User: The target is a RelE/StbE family mRNA interferase toxin from a type II toxin-antitoxin system of the DPANN group.

Target: MYSFTTRSKKAEKQFYEVIKQRKGIKEKLQELQKDPHKKLDAHKLKGKLAGKWSCYLGGDIRLVYEIDNEKKEIIVCAAGSHKQSYT

Starting nanobody, numbered sequentially: EVQLVESGGGLVQPGGSLRLSCAASGFTFSDYNMSWVRQAPGKGLEWIGTIITVGFENYNPSLKSLVTISRDNSKNTLYLQMNSLRAEDTATYYCAASKRGNIGGHISEMDYWGQGTTVTVSS

Modelled complex:
Amino acid sequence: MYSFTTRSKKAEKQFYEVIKQRKGIKEKLQELQKDPHKKLDAHKLKGKLAGKWSCYLGGDIRLVYEIDNEKKEIIVCAAGSHKQSYT
Amino acid sequence: EVQLVESGGGLVQPGGSLRLSCAASGFTFSDYNMSWVRQAPGKGLEWIGTIITVGFENYNPSLKSLVTISRDNSKNTLYLQMNSLRAEDTATYYCAASKRGNIGGHISEMDYWGQGTTVTVSS
């Protein structure tokens, strides 16, 4: 089972905000922790976001993250609606 | 003045269960992320888990099946439920608080620490 972490205060703030927005986000995050390569329609991103992953948290809410398999970490890069996650 | 006071430690048999408490005062408890950290004799600090201000629990992957963290903001109290205890769980258990986000449980980001409560798992 993976743990969550962040490298930036912005990403952490976004992570807190999506958890506040809806019931059920916590359960989806727990599912992602079981397998961040496959759960919640997880998929690799391309282009300028190559090396990162995206998954769905419900509605139009997405999580963008990196995976460190050695440390068993999901490194949150961005969280929010598709437009808010766009950088 | 900020205070964190752990309690509930003691001697427990292998396979047993124990619930630790951390009573907090001197700050707005609901504004702080709360963590449990332990130190076995002769070892370094090991992060157990963090419960963030919005209620999500994030655990050390090697410990997740053995522990449950919860908080009661109305009582300014953090809890650690430990089950199926083993001799290697013998340690001093600390609660810690961080104002800024620390979902990853980085020891250097913890602003306030309790004095610890000792758990001994032995026959």
């Amino acid at each position: 089972m993976y743990s969550f972490t962040t490298r930036s205060k912005k990403a952490e703030k976004q992570f807190y905000e999506v958890i506040k927005q809806r019931k059920g986000i916590k359960e989806k995050l727990q599912e992602l922790q079981k397998d961040p390569h496959k759960k919640l329609d997880a998929h690799k991103l391309k282009g300028k976001l190559a090396g990162k992953w995206s998954c769905y948290l419900g509605g139009d809410i997405r999580l963008v993250y990196e995976i460190d398999n050695e440390k068993k970490e999901i490194i949150v890069c961005a969280a929010g609606s598709h437009k808010q996650s766009y950088t | 003045e900020v205070q964190l006071v752990e309690s509930g430690g003691g001697l427990v048999q292998p396979g047993g269960s124990l619930r630790l408490s951390c009573a907090a005062s001197g700050f707005t408890f609901s504004d702080y992320n709360m963590s449990w950290v332990r130190q076995a004799p002769g070892k370094g600090l090991e992060w157990i888990g963090t419960i963030i201000t919005v209620g999500f629990e994030n655990y050390n992957p090697s410990l997740k099946s053995l522990v449950t963290i919860s908080r009661d903001n109305s009582k300014n109290t953090l809890y650690l439920q430990m089950n199926s205890l083993r001799a290697e769980d013998t340690a001093t258990y600390y609660c810690a608080a961080s104002k800024r986000g620390n979902i990853g449980g980085h020891i250097s980001e913890m602003d306030y620490w309790g004095q610890g409560t000792t758990v001994t798992v032995s026959s």

Advisor: All structures and binding effects here are computed estimates that only experiments could confirm.

User: The first trial is T53F+F56L in CDR2. Thr53 grazes target Tyr16, while Phe56 rests against target Phe4, Phe15, Ile19, Lys26 and Leu29. What happens?

Advisor: The modelled interface improves, and this becomes the running best. Phe53 packs against target Tyr16, Ile19 and Lys20, and Leu56 against target Phe4, Lys26, Leu29 and Gln30. Binder Glu57 gains a backbone hydrogen bond to target Gln33, while binder Asn33 loses its bond to target Tyr16. Broader nonpolar coverage may help, but neither mutation can take the credit alone.

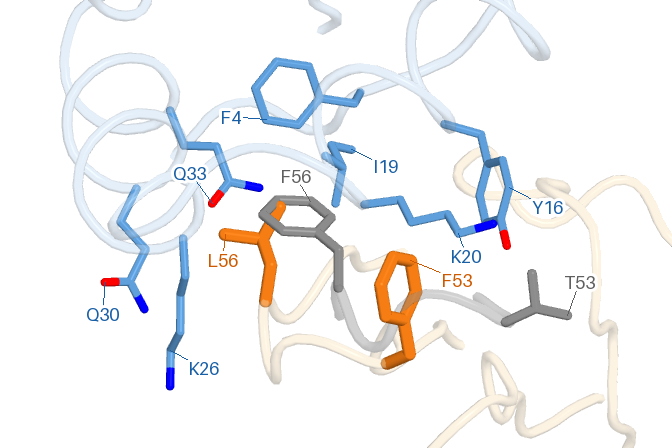
T53F+F56L near target Phe4, Tyr16, Ile19, Lys20 and Lys26, with old side chains gray, new ones orange and target residues blue. The close-ups each come from a single predicted structure, whose polar contacts are dashed; some don't hold up in repeat predictions, and the text doesn't count them.

User: What about L56F+Y59N? Binder Leu56 now sits among target Phe4, Lys26, Leu29 and Gln30, and Tyr59, also in CDR2, brushes target Ser3.

Advisor: The modelled interaction gets much weaker. Phe56 adds contacts with target Phe15 and Ile19, and Asn59 stays peripheral, but binder Ile52 and Phe53 lose target Ile19. The ring may displace its neighbours, though the two mutations are not separated here.

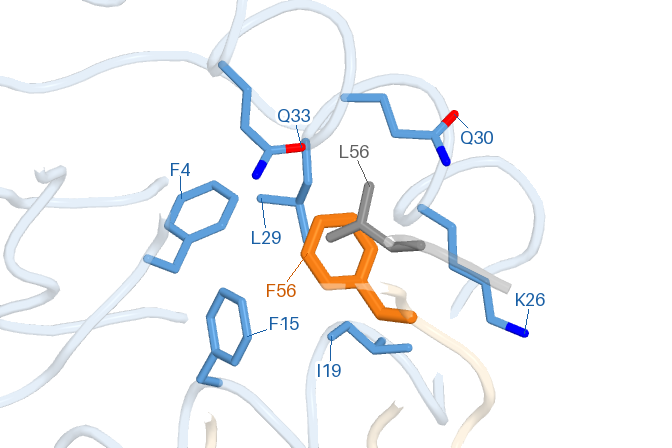
L56F among target Phe4, Phe15, Ile19, Lys26, Leu29 and Gln30.

User: Val54 in CDR2 lies against target Ile19. How does V54Y fare?

Advisor: The modelled interface deteriorates sharply. Tyr54 reaches target Ile19 and Lys20, but binder Phe53 and Ile103 both lose target Ile19. The larger side chain probably crowds a shared patch.

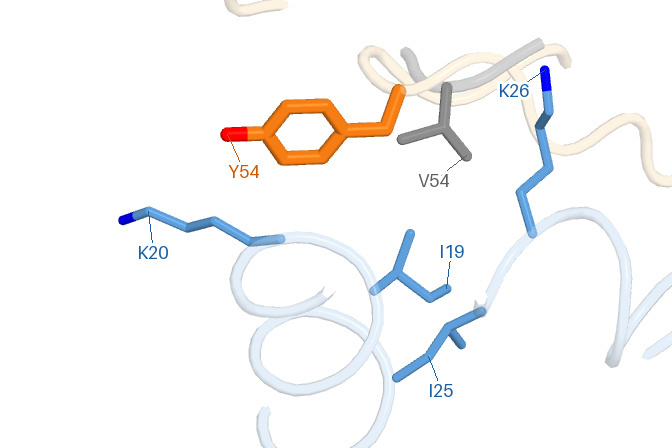
V54Y beside target Ile19, Lys20, Ile25 and Lys26.

User: And L56P, replacing the leucine that meets target Phe4, Lys26, Leu29 and Gln30?

Advisor: It makes the modelled interaction far weaker, and no reliable binding arrangement emerges. Proline has less reach and restricts the backbone, either of which could disrupt CDR2.

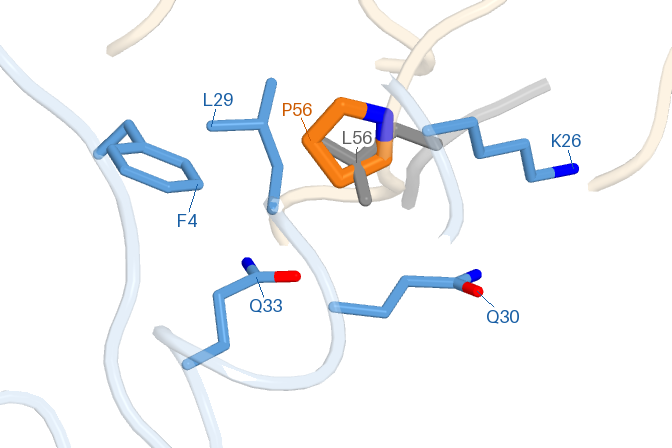
L56P with target Phe4, Lys26, Leu29 and Gln30.

User: Gly101 in CDR3 hardly contacts target Glu12 and Tyr16. What does G101N do?

Advisor: The modelled interface deteriorates. Asn101 settles against target Tyr16, while binder Ile103 gains target Phe4 but loses Tyr16 and Ile19. Adding a side chain seems to shift the loop.

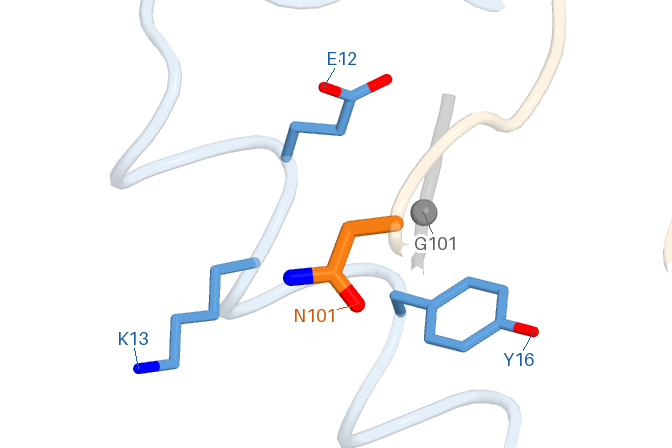
G101N near target Glu12, Lys13 and Tyr16.

User: L56V shortens the side chain facing target Phe4, Lys26, Leu29 and Gln30. What follows?

Advisor: The modelled interaction gets weaker. Val56 keeps the other partners but misses target Gln30, and binder Ile52 and Ile103 lose target Ile19. Valine is probably too short to fill the site as leucine does.

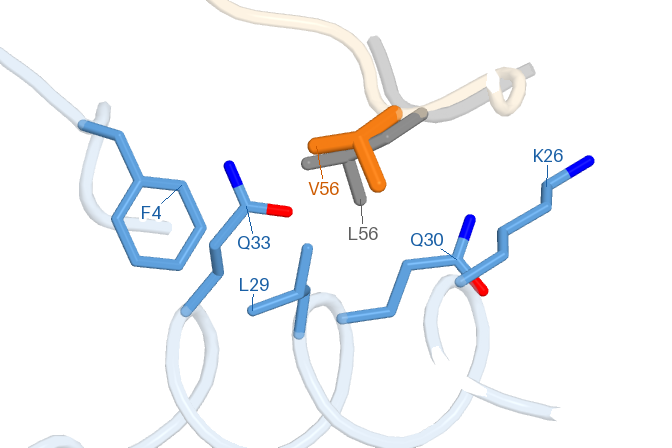
L56V facing target Phe4, Lys26, Leu29 and Gln30.

User: Ile103 in CDR3 touches target Phe15, Tyr16 and Ile19, and its backbone hydrogen-bonds to target Glu12. What about I103W?

Advisor: The modelled interface deteriorates greatly. The nanobody cannot be placed with confidence, so it is only an inference that tryptophan is too bulky here.

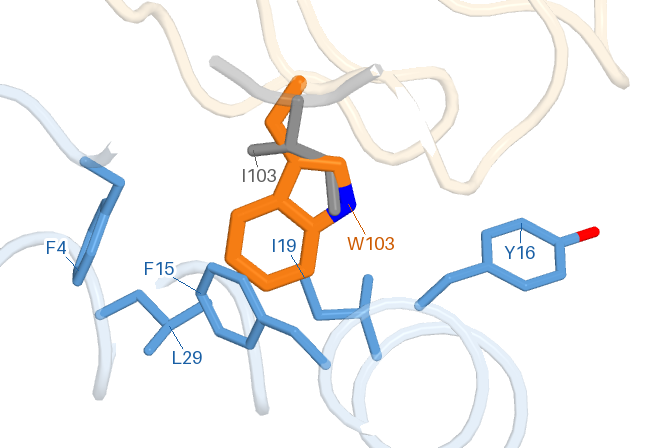
I103W laid onto the earlier design's pose, near target Phe4, Phe15, Tyr16 and Ile19.

User: N102Q lengthens a CDR3 residue that only skims target Glu12. Does it matter?

Advisor: Yes, the modelled interaction gets weaker. Gln102 makes no closer contact, while binder Ile103 trades target Tyr16 and Ile19 for Thr5, and binder Leu56 loses target Gln30. The cost may be indirect, through loop positioning.

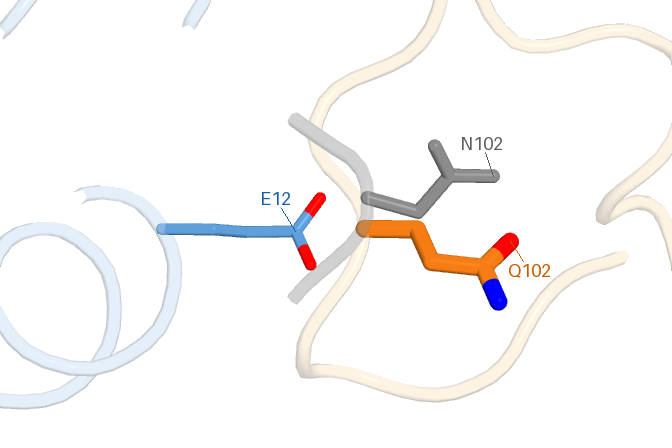
N102Q beside target Glu12.

User: What of Y59T, where the binder's tyrosine just brushes target Ser3?

Advisor: The modelled interface is essentially unchanged, and the running best keeps Tyr59. Threonine is equally marginal against target Ser3, suggesting that the ring contributes little.

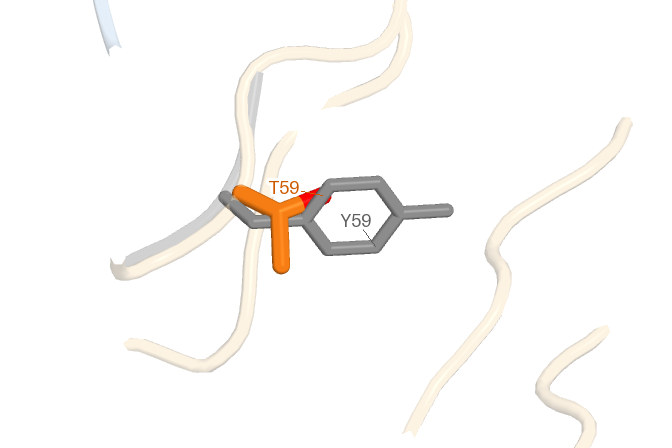
Y59T, with no target residue close enough to draw.

User: G101V puts a nonpolar group on the glycine that grazes target Glu12 and Tyr16. How does that go?

Advisor: The result is a weaker modelled interaction. Val101 contacts target Tyr16, and binder Ile103 loses target Tyr16 and Ile19. Asparagine does likewise, which points to size or backbone freedom more than polarity.

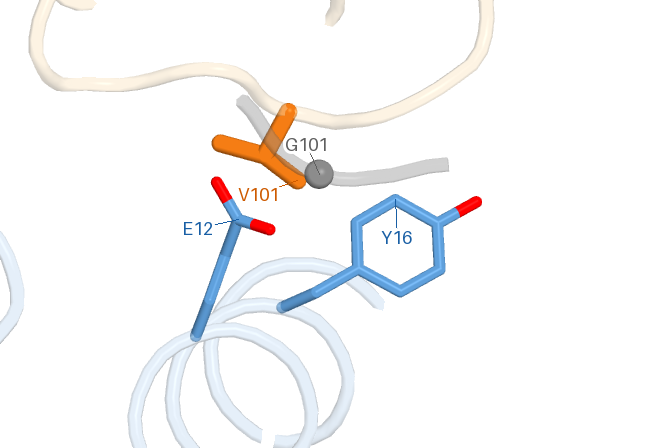
G101V near target Glu12 and Tyr16.

User: Next is F53D+I103M. Binder Phe53 covers target Tyr16, Ile19 and Lys20, while binder Ile103 meets target Glu12, Phe15, Tyr16 and Ile19.

Advisor: The modelled interface deteriorates markedly. Asp53 retains only target Tyr16, with a hydrogen bond, and Met103 only target Phe15. Lost nonpolar packing along this helix is a likely cause, though each mutation's share is unknown.

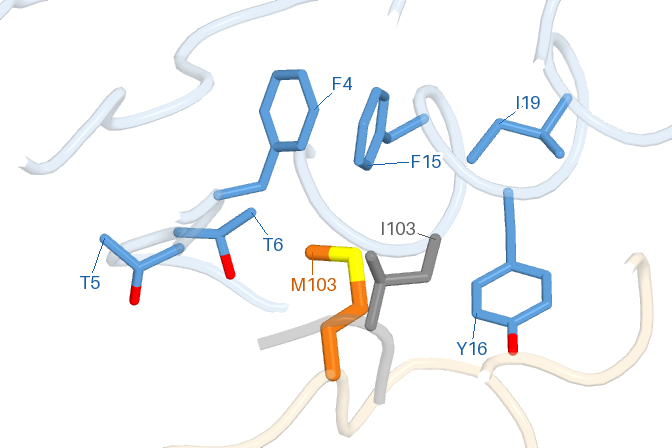
I103M near target Phe4, Phe15, Tyr16 and Ile19.

User: And N102Y, at the asparagine in glancing contact with target Glu12?

Advisor: Here the modelled interaction gets weaker. Tyr102 finds no new partner. Binder Ile103 gains target Phe4 and Thr5 but loses Tyr16, Ile19 and its backbone bond to Glu12, again suggesting a displaced loop.

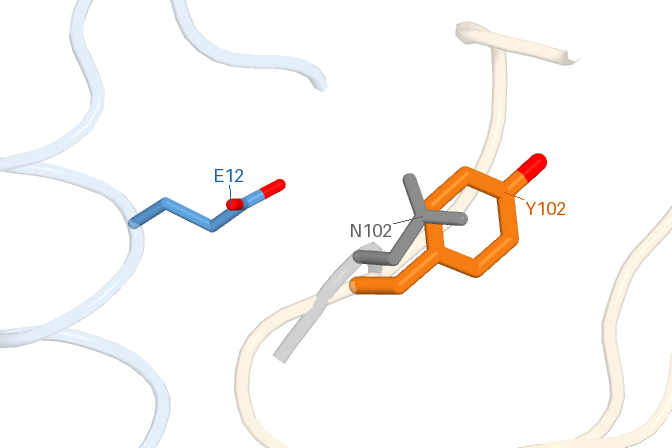
N102Y beside target Glu12.

User: I103P replaces the isoleucine that lies on target Phe15, Tyr16 and Ile19 and bonds through its backbone to Glu12. What is the outcome?

Advisor: The modelled interaction gets stronger, so I103P joins T53F+F56L in the running best. Pro103 gives up that bond and nestles against target Phe4, Thr5, Thr6 and Phe15. Binder Asn33 and Ile52 regain target Tyr16, and binder Asn58 hydrogen-bonds to target Ser3. Proline may hold CDR3 in a shape that suits the target's strand.

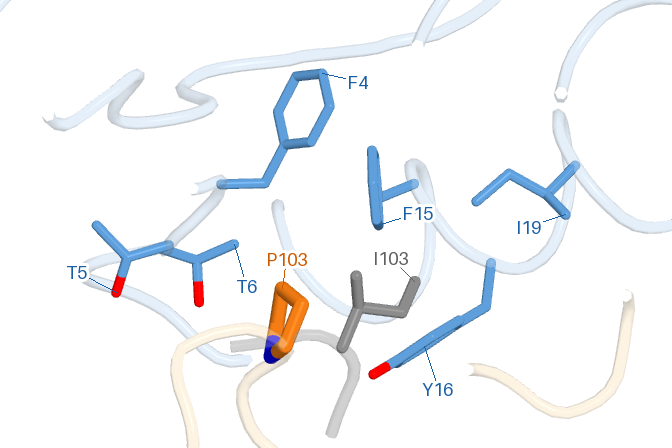
I103P among target Phe4, Thr5, Thr6, Phe15, Tyr16 and Ile19.

User: What about I52N+N102Y? Ile52 in CDR2 rests on target Tyr16, and binder Asn102 now hydrogen-bonds to target Thr5, Thr6 and, through its backbone, Glu12.

Advisor: The modelled interface deteriorates severely, leaving no dependable pose. Losing both a nonpolar contact and asparagine's hydrogen bonds could explain it, but the effects cannot be separated.

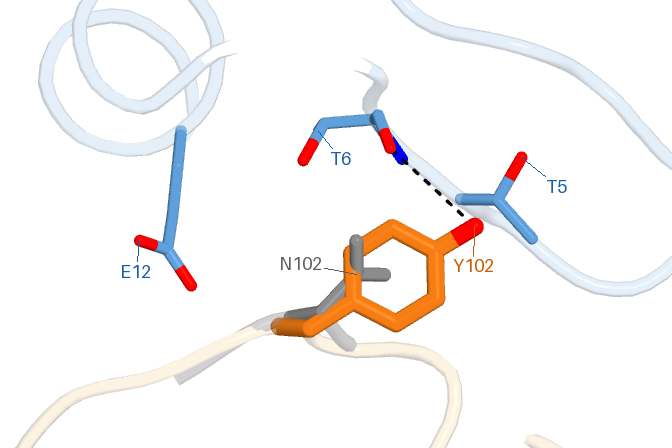
N102Y with target Thr5, Thr6 and Glu12.

User: The backbone of binder Gly101 now hydrogen-bonds to target Glu12 and Tyr16. What does G101Y bring?

Advisor: A far weaker modelled interaction, with the nanobody's placement uncertain. As with asparagine and valine, the loop may not accommodate a side chain here.

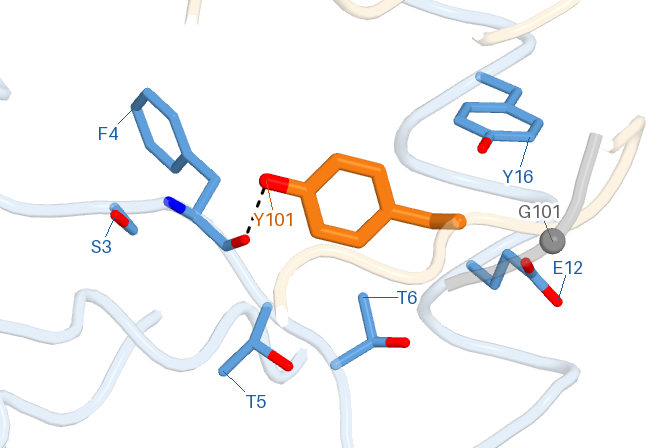
G101Y with target Phe4, Thr5, Thr6, Glu12 and Tyr16.

User: How does L56Y compare with leucine against target Phe4, Lys26, Leu29 and Gln30?

Advisor: The modelled interface deteriorates greatly, and there is no trustworthy pose to inspect. Tyrosine's rigid ring and hydroxyl may fit this site poorly.

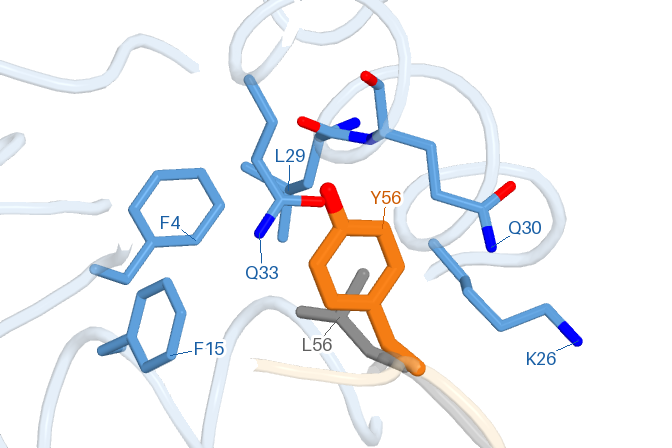
L56Y laid onto the earlier design's pose, near target Phe4, Phe15, Lys26, Leu29 and Gln30.

User: And L56F alone, replacing the same contacts with target Phe4, Lys26, Leu29 and Gln30?

Advisor: The modelled interaction gets much weaker. Phe56 keeps those partners and adds target Gln33, but hydrogen bonds vanish from binder Glu57 to target Gln33 and from binder Asn58 and Tyr59 to target Ser3. This isolates a preference for leucine in the running best, probably because the ring pushes the adjoining residues out of position.

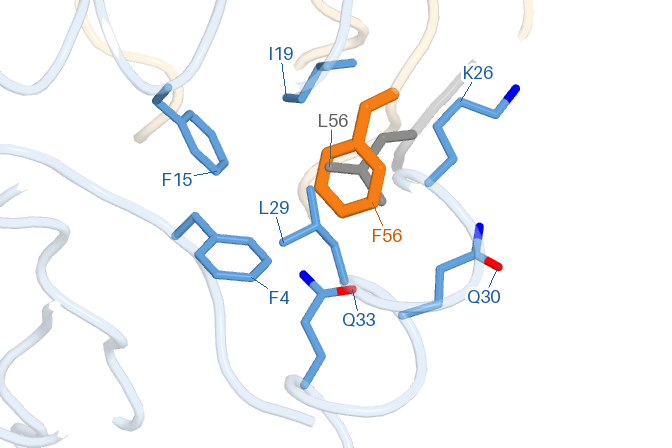
L56F among target Phe4, Lys26, Leu29, Gln30 and Gln33.

User: Which design is best overall?

Advisor: T53F+F56L+I103P. Its modelled interface improves greatly on the starting one and is predicted with moderate confidence.

Final sequence: EVQLVESGGGLVQPGGSLRLSCAASGFTFSDYNMSWVRQAPGKGLEWIGTIIFVGLENYNPSLKSLVTISRDNSKNTLYLQMNSLRAEDTATYYCAASKRGNPGGHISEMDYWGQGTTVTVSS

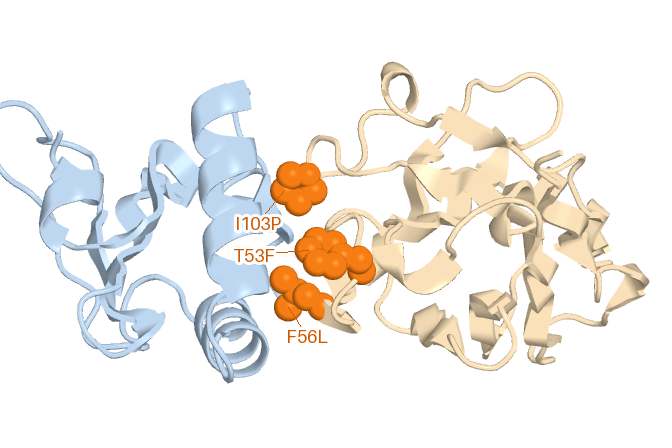
The whole final complex, with the target pale blue, the binder pale orange and the T53F+F56L+I103P side chains as orange spheres.

User: What does this target want from a binder?

Advisor: The predictions favor closely fitted nonpolar side chains in CDR2. Binder Ile52, Phe53 and a compact Val54 cover the target helix bearing Tyr16, Ile19 and Lys20, although Phe53 is never tested alone. At binder position 56, leucine suits the site around target Phe4 and Leu29 better than valine, proline or either aromatic tried. Binder Glu57 and Asn58 add hydrogen bonds to target Gln33 and the Ser3–Phe4 strand, while position 59 tolerates threonine.

In CDR3, they favor glycine at 101, asparagine at 102 for bonding to target Thr5 and Thr6, and proline at 103 against target Phe4 and Phe15. They disfavor side chains at binder position 101 and bulky aromatics at 54, 56, 102 and 103. Extra contacts from one residue often come at the expense of its neighbours' packing or hydrogen bonds.